# Reshaping a minibinder against a probable nicotinate-nucleotide adenylyltransferase

The binder covers a largely helical surface where exposed nonpolar side chains lie among glutamates and arginines. This surface belongs to a probable nicotinate-nucleotide adenylyltransferase from a Planctomycetota bacterium, and the 72-residue minibinder meets it with two helices. All structures and outcomes here are computed predictions rather than laboratory measurements.

Target sequence: MKIGIFGGTFNPVHLGHLAACEAVHGTRGLDRVLLVPSGSPPHKQAEEGLIPGVERLEMVRIAVEGMDFLAPSAVEVERPGPSYMVDTLEILQERHPGDELLLIVGGDTVGELTTWYSWQRLFELSRIVAVNRPGFSPGFDAAGFPGISEEILRQCATDTVEMEEVDISSTRIRQAVAGGEDISSWVPGGVSEYIRTHGTYSA

Starting binder: RRRRRIRRIMIDLIERILDIIREMKIEVLAEMRRSRSSGSSSDDEEEYYYIFLYLQEQEEVLQELLRELRRQ

Backbone model:
Amino acid sequence: MKIGIFGGTFNPVHLGHLAACEAVHGTRGLDRVLLVPSGSPPHKQAEEGLIPGVERLEMVRIAVEGMDFLAPSAVEVERPGPSYMVDTLEILQERHPGDELLLIVGGDTVGELTTWYSWQRLFELSRIVAVNRPGFSPGFDAAGFPGISEEILRQCATDTVEMEEVDISSTRIRQAVAGGEDISSWVPGGVSEYIRTHGTYSA
Amino acid sequence: RRRRRIRRIMIDLIERILDIIREMKIEVLAEMRRSRSSGSSSDDEEEYYYIFLYLQEQEEVLQELLRELRRQ
């Protein structure tokens, strides 16, 4: 199978995240897309505004309900400490032997890939699929990615999926909830219901 | 045929089990939040965290089985 991997904090997941998954799924013919919330099990300490990983995971499950090609993945939230994408991909490959992994990133992230831990390994473990604004180059050139073959970089450039920019942000959503504002145009209805009924982001 | 009826019964049963698991996940999250708010030991909150993950794993297994049964 072809399995897309879409990592993010998802604090909370929103319609912009789902739009990106739909665009890559439709354009690249993926069998499944896994939404992978970043993980940090609670030890009585949470970063400002970051709720526990299992709550973010549950909101993702709710958000993708009824979309059979989307699924949440607990792979990062179940592990202690920080998650590096290279480790996540290795674990997911072990869980999906013989499947092809496609790492979905925003086009603005492409220029930052070389700052990621063991970034060259990412090109060995997966095909990288950037989601970019129409008419913009993803930036997969040899000068930016030393040690990566020109053929692989050309493949990544060809794999780029174009999508109109979506003006939705988790930070804006959290601020709106704290201010008692309606968020229903930014998140799936089940996610807004979760946030309302559990008092999420309200303090 | 008899095999189609059995498959329909299995699908119905698995869907009911999934509903129960989802209700359990709701209760586990509530207990986890209560542990954080009350100042209970971090062991209680962490225990609920991993119980939730166990339930999530069972849900994923059953959902995959449903996909296979519906595909025939």
């Amino acid at each position: 199978m072809k399995i897309g991997i879409f990592g993010g904090t998802f604090n909370p997941v929103h319609l912009g995240h789902l739009a990106a998954c739909e665009a890559v799924h439709g354009t690249r013919g993926l069998d499944r897309v896994l939404l992978v919330p970043s993980g940090s099990p609670p030890h009585k300490q949470a970063e400002e505004g970051l709720i526990p990983g299992v709550e973010r995971l549950e909101m993702v499950r709710i958000a993708v309900e009824g979309m059979d090609f989307l699924a949440p993945s607990a792979v990062e939230v179940e592990r202690p400490g920080p998650s590096y994408m290279v480790d996540t991909l290795e674990i997911l490959q072990e869980r999906h032997p013989g499947d092809e992994l496609l790492l979905i990133v925003g086009g603005d992230t492409v220029g930052e890939l070389t700052t990621w831990y063991s970034w060259q390994r990412l090109f060995e473990l997966s095909r990288i699929v950037a989601v970019n604004r129409p008419g913009f180059s993803p930036g997969f050139d040899a000068a930016g990615f030393p040690g990566i073959s020109e053929e692989i970089l050309r493949q990544c450039a060809t794999d780029t999926v174009e999508m109109e920019e979506v003006d939705i942000s988790s930070t804006r959503i959290r601020q709106a909830v704290a201010g008692g504002e309606d968020i229903s145009s930014w998140v799936p209805g089940g996610v807004s219901e979760y946030i309302r009924t559990h008092g999420t982001y309200s303090a | 045929r008899r095999r189609r009826r059995i498959r329909r019964i299995m699908i119905d049963l698995i869907e009911r089990i999934l509903d129960i698991i989802r209700e359990m996940k709701i209760e586990v999250l509530a207990e986890m939040r209560r542990s954080r708010s009350s100042g209970s030991s971090s062991d209680d909150e962490e225990e609920y965290y991993y119980i939730f993950l166990y339930l999530q794993e069972q849900e994923e297994v059953l959902q995959e089985l449903l996909r296979e049964l519906r595909r025939q």

On the target, P52, V54, L57, P72, A74 and V77 offer nonpolar surface. E55, E58, E65, D68 and E78 supply negative charge, R32 and R61 positive charge, and Y194 and H198 rings capable of hydrogen bonding. Every change is made in the binder, and each variant is built from and compared with the reference, the best design so far.

## Variant 1: L29→H, F52→L, R67→W

In helix 1, L29 rests against target E58 and Y194. In helix 2, F52 covers target V54 and E58, while R67 lies near the like-charged target R32. The variant ranks far worse and has no reliable bound arrangement. Disturbing the packing around target E58 may outweigh any relief of repulsion.

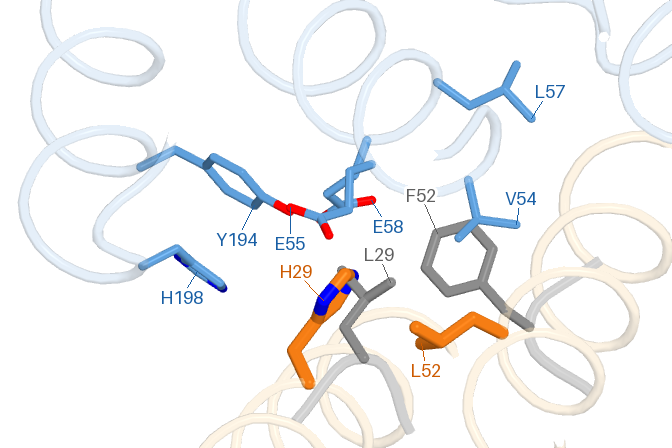
L29→H and F52→L near target V54, E58 and Y194, with old side chains gray, new ones orange and target residues blue. Each close-up shows one of several predicted models, with close polar atoms joined by dashes; a bond that most other predictions lack is treated as absent in the text.

## Variant 2: R33→Q, E64→Y

R33 in helix 1 forms a salt bridge with target E55 and hydrogen bonds with target Y194 and H198. E64 in helix 2 pairs with target R32. Predicted binding is much weaker, and the binder's placement is uncertain. Neutral replacements cannot keep either salt bridge, a plausible cause.

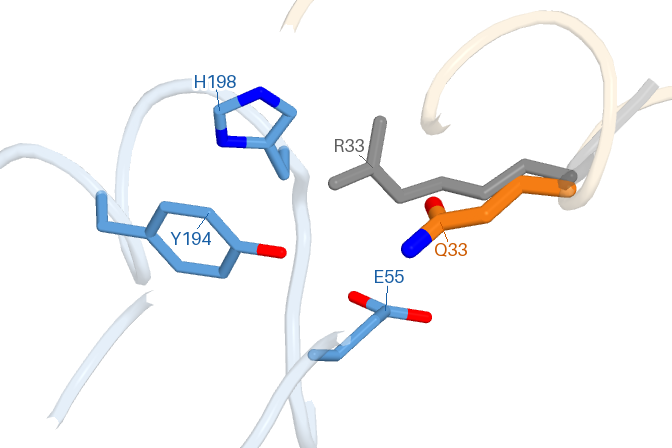
R33→Q, overlaid on the earlier design's pose, beside target E55, Y194 and H198.

## Variant 3: K25→M, S42→G, Y49→A

K25 in helix 1 pairs with target E58. In helix 2, S42 has no lasting contact, while Y49 touches target P42 and V54 and hydrogen bonds to the target V77 backbone. A large predicted loss follows, without a dependable pose. Lost charge, lost bulk or glycine's flexibility could each contribute.

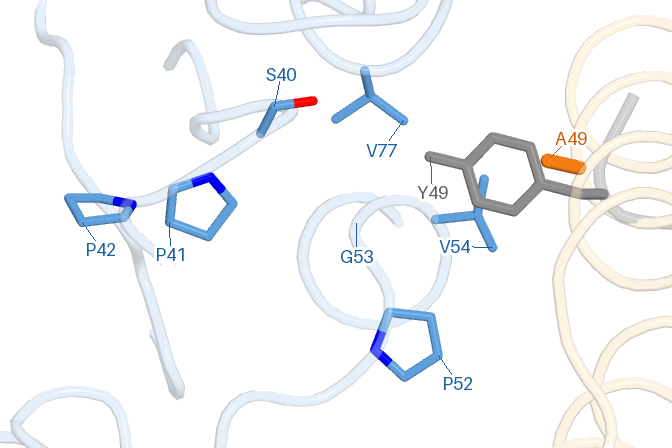
Y49→A near target P42, V54 and V77.

## Variant 4: L29→H, E64→N

Histidine replaces the leucine lying against target E58 and Y194, and asparagine replaces the partner of target R32. This is predicted to impair binding severely, leaving the new contacts unresolved. Both positions have appeared in earlier losses, but neither has been changed alone.

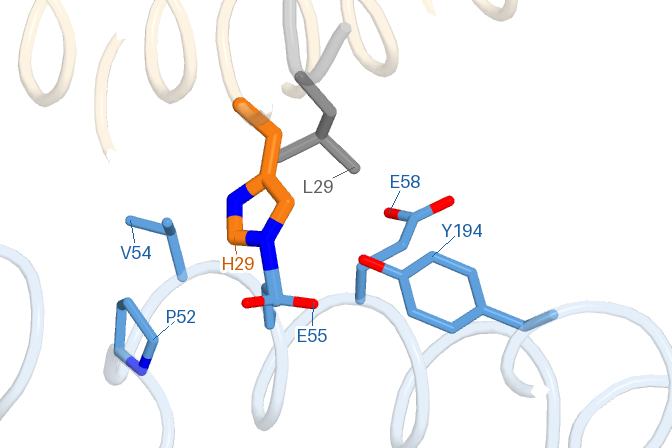
L29→H among target V54, E55, E58 and Y194.

## Variant 5: R36→M, E46→L

R36 in helix 1 leans on target P52, and E46 in helix 2 grazes target H43. The pair is expected to reduce affinity sharply, and no clear binding mode emerges. The modest original contacts do not explain so large an effect.

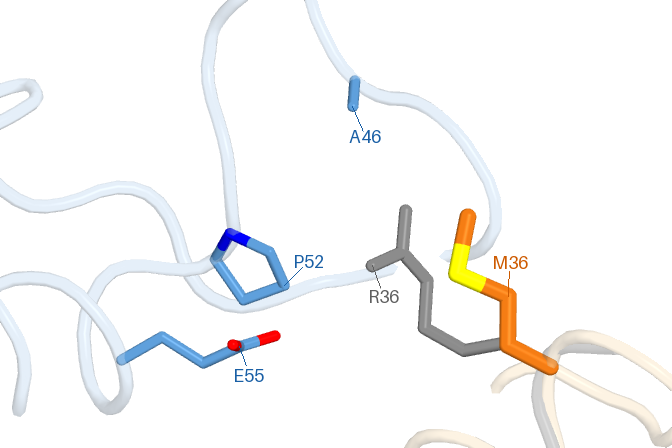
R36→M, superimposed on the earlier design's pose, with target A46, P52 and E55.

## Variant 6: K25→M, D44→E

K25 sits between attraction to target E58 and repulsion from target R61, whereas D44 in helix 2 has no regular partner. The design ranks far worse and cannot be placed reliably. Because D44→E is conservative, losing the lysine's salt bridge seems the likelier cause.

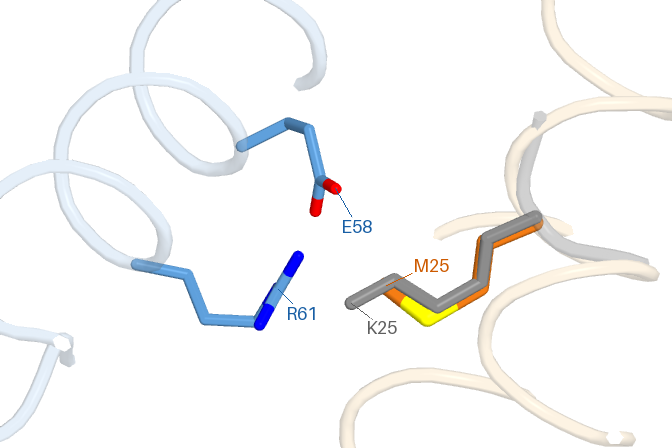
K25→M, laid over the earlier design's pose, beside target E58 and R61.

## Variant 7: S41→R, Y49→S, E59→K

Loop residue S41 makes no consistent contact, Y49 meets target P42, V54 and V77, and E59 in helix 2 pairs with target R61. The predicted loss is large, with the bound geometry uncertain. Putting lysine beside a target arginine could turn attraction into repulsion, though the other changes may also matter.

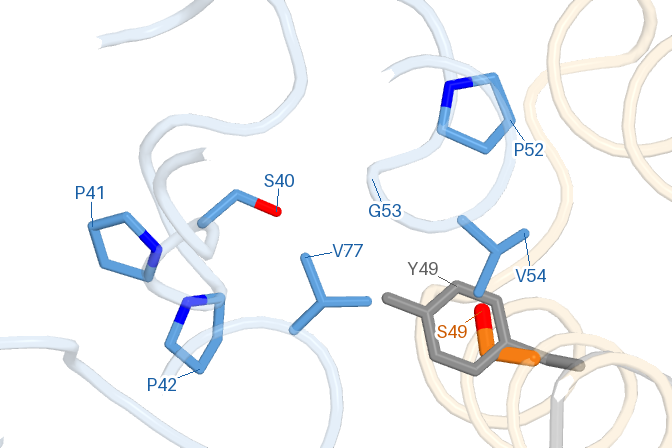
Y49→S beside target P42, V54 and V77.

## Variant 8: R22→Q, Y49→M, E64→Y

R22 in helix 1 lies near target R61, Y49 reaches target P42, V54 and V77, and E64 pairs with target R32. Predicted binding is far weaker, with no trustworthy pose, so the starting design remains the reference. Repeated losses involving binder E64 suggest, without proving, that its salt bridge matters.

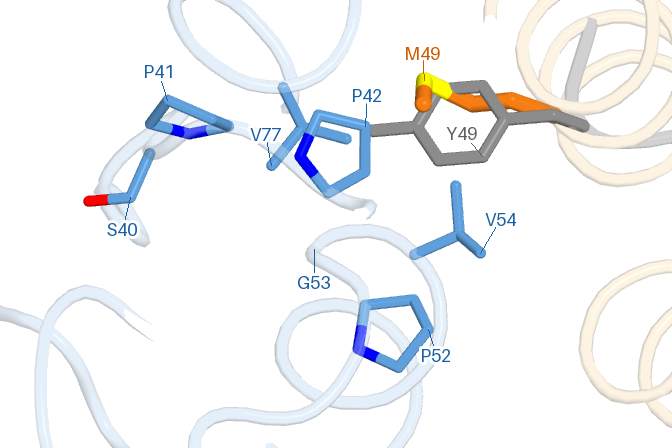
Y49→M with target P42, V54 and V77.

## Variant 9: I26→L, F52→Y, Q56→F

I26 in helix 1 has no stable contact, F52 covers target V54 and E58, and Q56 in helix 2 touches target L57. The result is a large predicted gain, and this variant becomes the reference.

L26 now reaches target Y194. Y52 keeps the ring's packing and adds hydrogen bonds to the side chain and backbone of target E58, while F56 spreads across target L57, P72 and A74. Binder L29 also picks up target V54, although binder R33 loses its hydrogen bond to target H198. A well-placed hydroxyl and broader nonpolar burial probably help, but the credit cannot be divided.

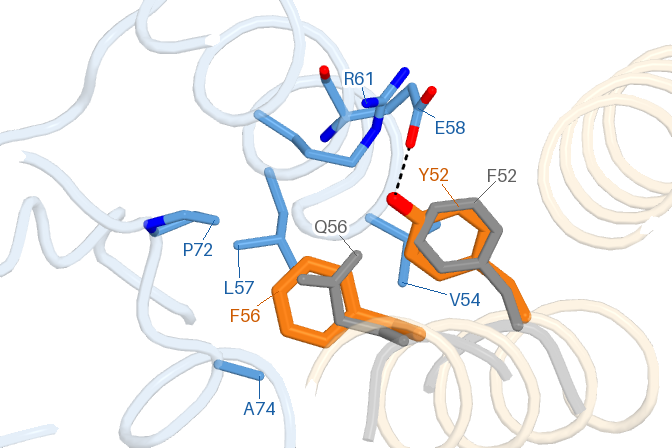
F52→Y and Q56→F among target V54, L57, E58, P72 and A74.

## Variant 10: K25→P, L29→M, R33→K

Along helix 1, K25 pairs with target E58, L29 contacts target V54, E58 and Y194, and R33 engages target E55, Y194 and H198. The combination ranks far worse.

P25 touches target R61 but forms no salt bridge, M29 shifts from target E58 to E55, and K33 retains the pairing with target E55. Proline is a reasonable suspect, since it removes a charge and lacks the backbone hydrogen bond donor a helix uses.

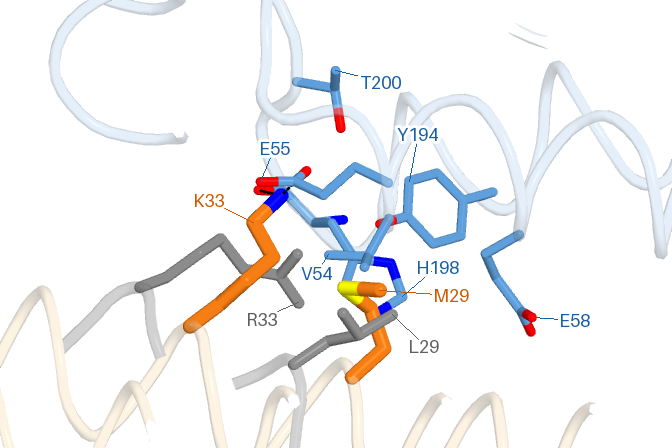
R33→K and L29→M near target V54, E55, Y194 and H198.

## Variant 11: L29→T, R36→F, E60→W

L29 nestles against target V54, E58 and Y194, R36 rests on target P52, and E60 in helix 2 skims target P72. Affinity is expected to fall steeply, and the complex has no well-defined arrangement. Threonine, shorter and less suited to helices, may replace leucine poorly, and the new rings could also be hard to accommodate.

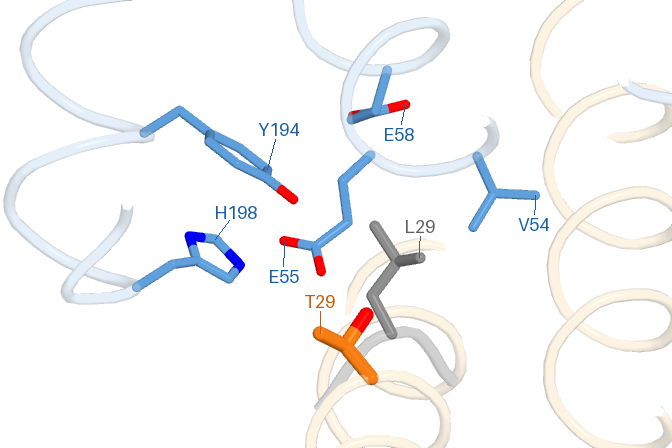
L29→T beside target V54, E58 and Y194.

## Variant 12: L18→R, E60→R

L18 in helix 1 has no persistent target contact, and E60 only brushes target P72. These changes are predicted to improve binding, and both enter the reference.

Neither arginine holds a steady contact. Elsewhere, binder L53 gains packing with target V77, and binder R67 forms a salt bridge with target D68. Added positive charge might suit this acidic surface, but direct contacts at the changed positions do not explain the gain.

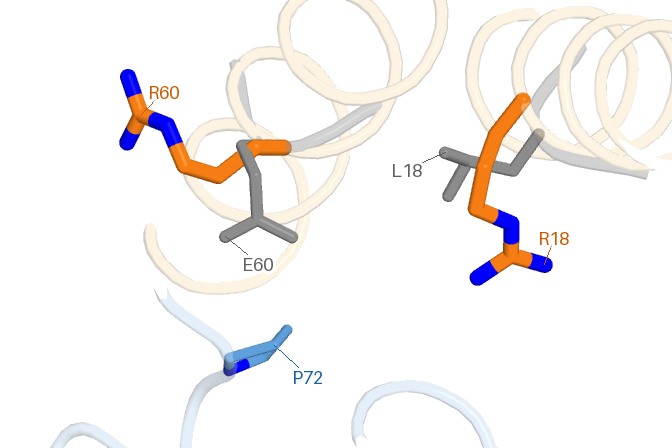
E60→R and L18→R, shown with target P72.

## Variant 13: R22→Y, K25→D, R67→H

In the reference, R22, K25 and R67 form salt bridges with target E65, E58 and D68, respectively, although each also lies near a target arginine. Predicted binding becomes much weaker.

Y22 hydrogen bonds to target E58 and rests on target R61. D25 pairs with target R61 but faces the negative target E58. H67 disengages, and binder E64 loses its bridge to target R32. The original charge network apparently offers more than its replacement.

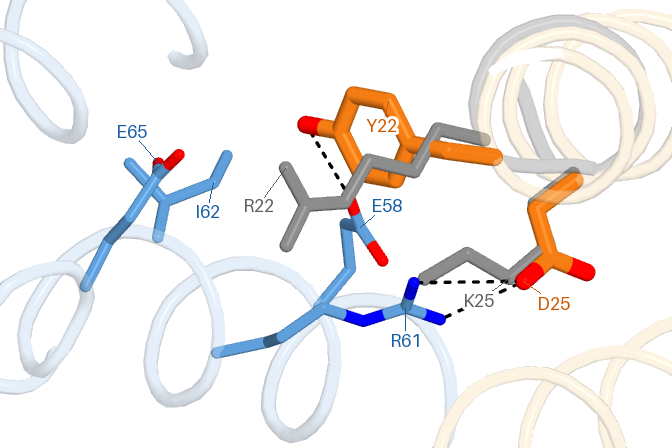
R22→Y and K25→D near target E58, R61 and E65.

## Variant 14: L26→F, M32→L

L26 now only grazes target E58, Y194 and H198, while M32, also in helix 1, covers target P52 and V54. Predicted binding is essentially unchanged, so the reference stays.

F26 reaches target T197 and H198, and binder Y52 regains a hydrogen bond to the target E58 backbone. However, L32 keeps only target P52, and binder L53 loses target V77. These gains and losses may cancel.

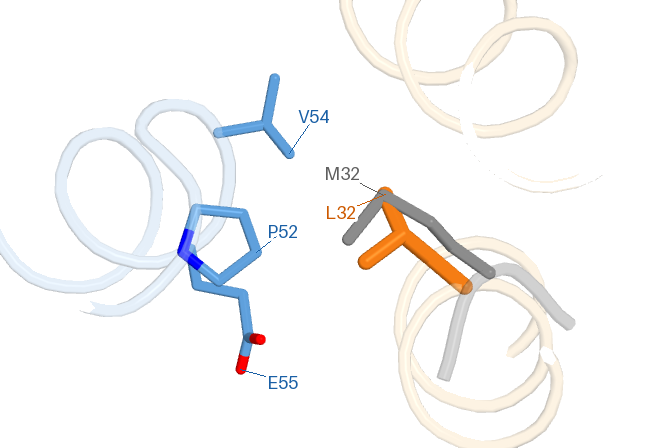
M32→L beside target P52, V54 and E55.

## Variant 15: L26→M, L29→E, R67→I

L26 lightly touches target E58, Y194 and H198, L29 sits against target V54, E58 and Y194, and R67 pairs with target D68. Together the changes bring a large predicted loss.

M26 finds no lasting partner, and I67 touches target D68 without a salt bridge. E29 hydrogen bonds to target Y194 but lies near the negative target E55. Trading nonpolar packing for an acid among acids is probably costly.

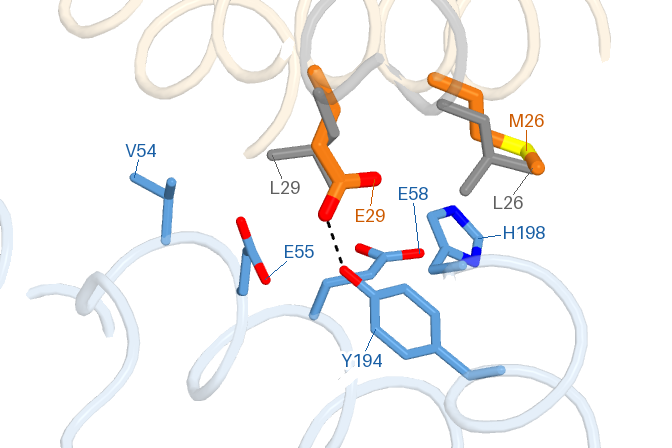
L29→E and L26→M among target E55, E58, Y194 and H198.

## Variant 16: R22→D, Y52→W, L53→N

R22 engages target R61 and E65, Y52 covers target V54 and hydrogen bonds to target E58, and L53 contacts target V54, V77 and E78. This variant ranks far worse, with no convincing placement. Charge reversal, a bulkier ring without the hydroxyl, and a polar group facing valines are all plausible liabilities.

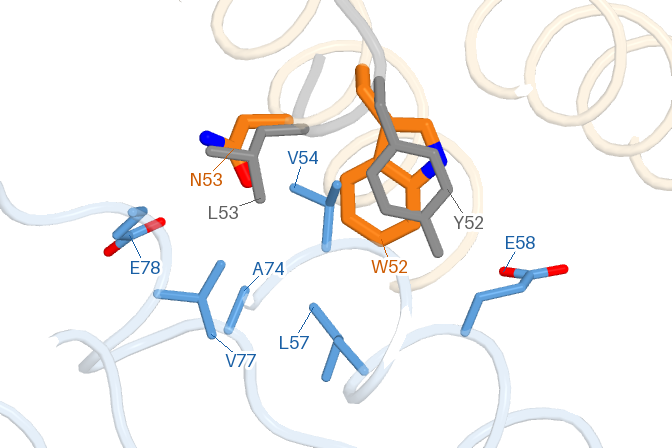
L53→N and Y52→W near target V54, E58, V77 and E78.

## Variant 17: M32→H, Y49→A, R60→Q

M32 lies over target P52 and V54, Y49 contacts target P42, V54 and the V77 backbone, and R60 has no regular partner. The changes are expected to enhance affinity, and all three are carried forward.

H32 preserves the methionine's packing, A49 just brushes target V54, and Q60 settles against target P72. Binder L26 gains contact with target E58, while binder R33 loses its salt bridge to target E55 but recovers its hydrogen bond to target H198. These adjustments may underlie the gain. Y49 is evidently dispensable in this setting, so its removal in variant 3 need not have caused that loss.

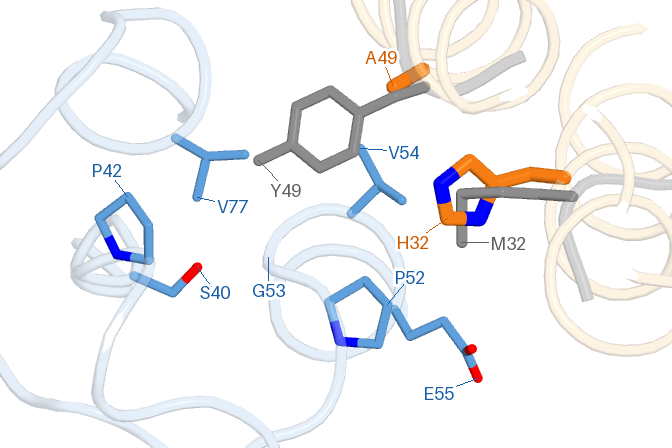
Y49→A and M32→H with target P42, P52, V54 and V77.

## Variant 18: L53→K, E59→Y, Q60→E

L53 lies against target V54, V77 and E78, E59 pairs with target R61, and Q60 touches target P72. The set is predicted to impair binding greatly and is not kept.

K53 retains its neighbors and hydrogen bonds to the target V77 backbone, and E60 still touches target P72. Y59 packs and hydrogen bonds with target R61, while binder R22 loses target R61 and E65. Lost salt bridges and the cost of placing lysine against valines may be responsible.

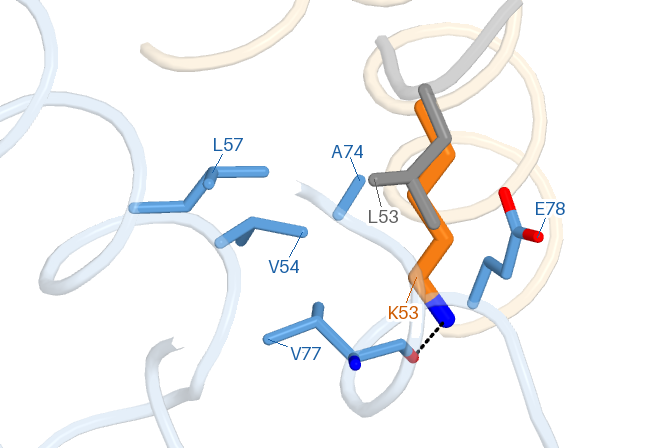
L53→K beside target V54, V77 and E78.

## The final design

Variant 17 is the best overall and ranks far better than the start. It carries L18→R, I26→L, M32→H, Y49→A, F52→Y, Q56→F and E60→Q.

Final binder: RRRRRIRRIMIDLIERIRDIIREMKLEVLAEHRRSRSSGSSSDDEEEYAYIYLYLFEQEQVLQELLRELRRQ

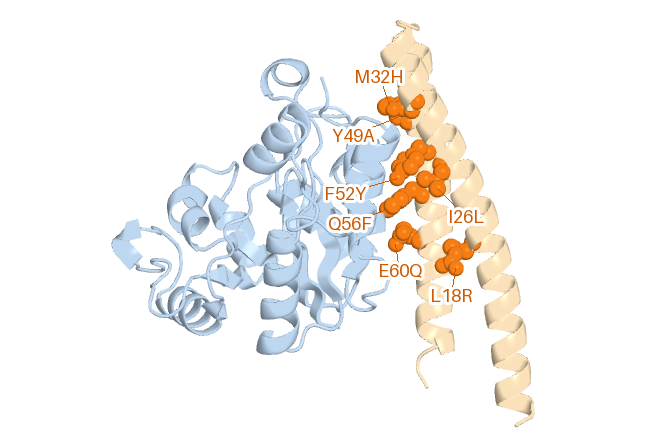
The whole final complex, with the target pale blue, the binder pale orange and side chains that differ from the start as orange spheres.

## What this target wants from a binder

The predictions favor a nonpolar center, with binder L29 and L53 against target V54 and binder F56 across target L57, P72 and A74. Tyrosine at binder position 52 combines packing with hydrogen bonds to target E58. Binder position 32 accepts several side chains that cover target P52, and binder position 49 can be small.

Around that center, they favor complementary charges: binder R22 and K25 opposite target E65 and E58, and binder E59 and E64 opposite target R61 and R32. Binder R33, R36 and R67 also persist, reaching target Y194 and H198, target P52, and the backbone of target D68 and L70, respectively.

The predictions disfavor polar or charged replacements for the central leucines, removal or reversal of those charge pairs, and proline within helix 1. Because every variant combines changes, these preferences are inferences about each position rather than isolated effects.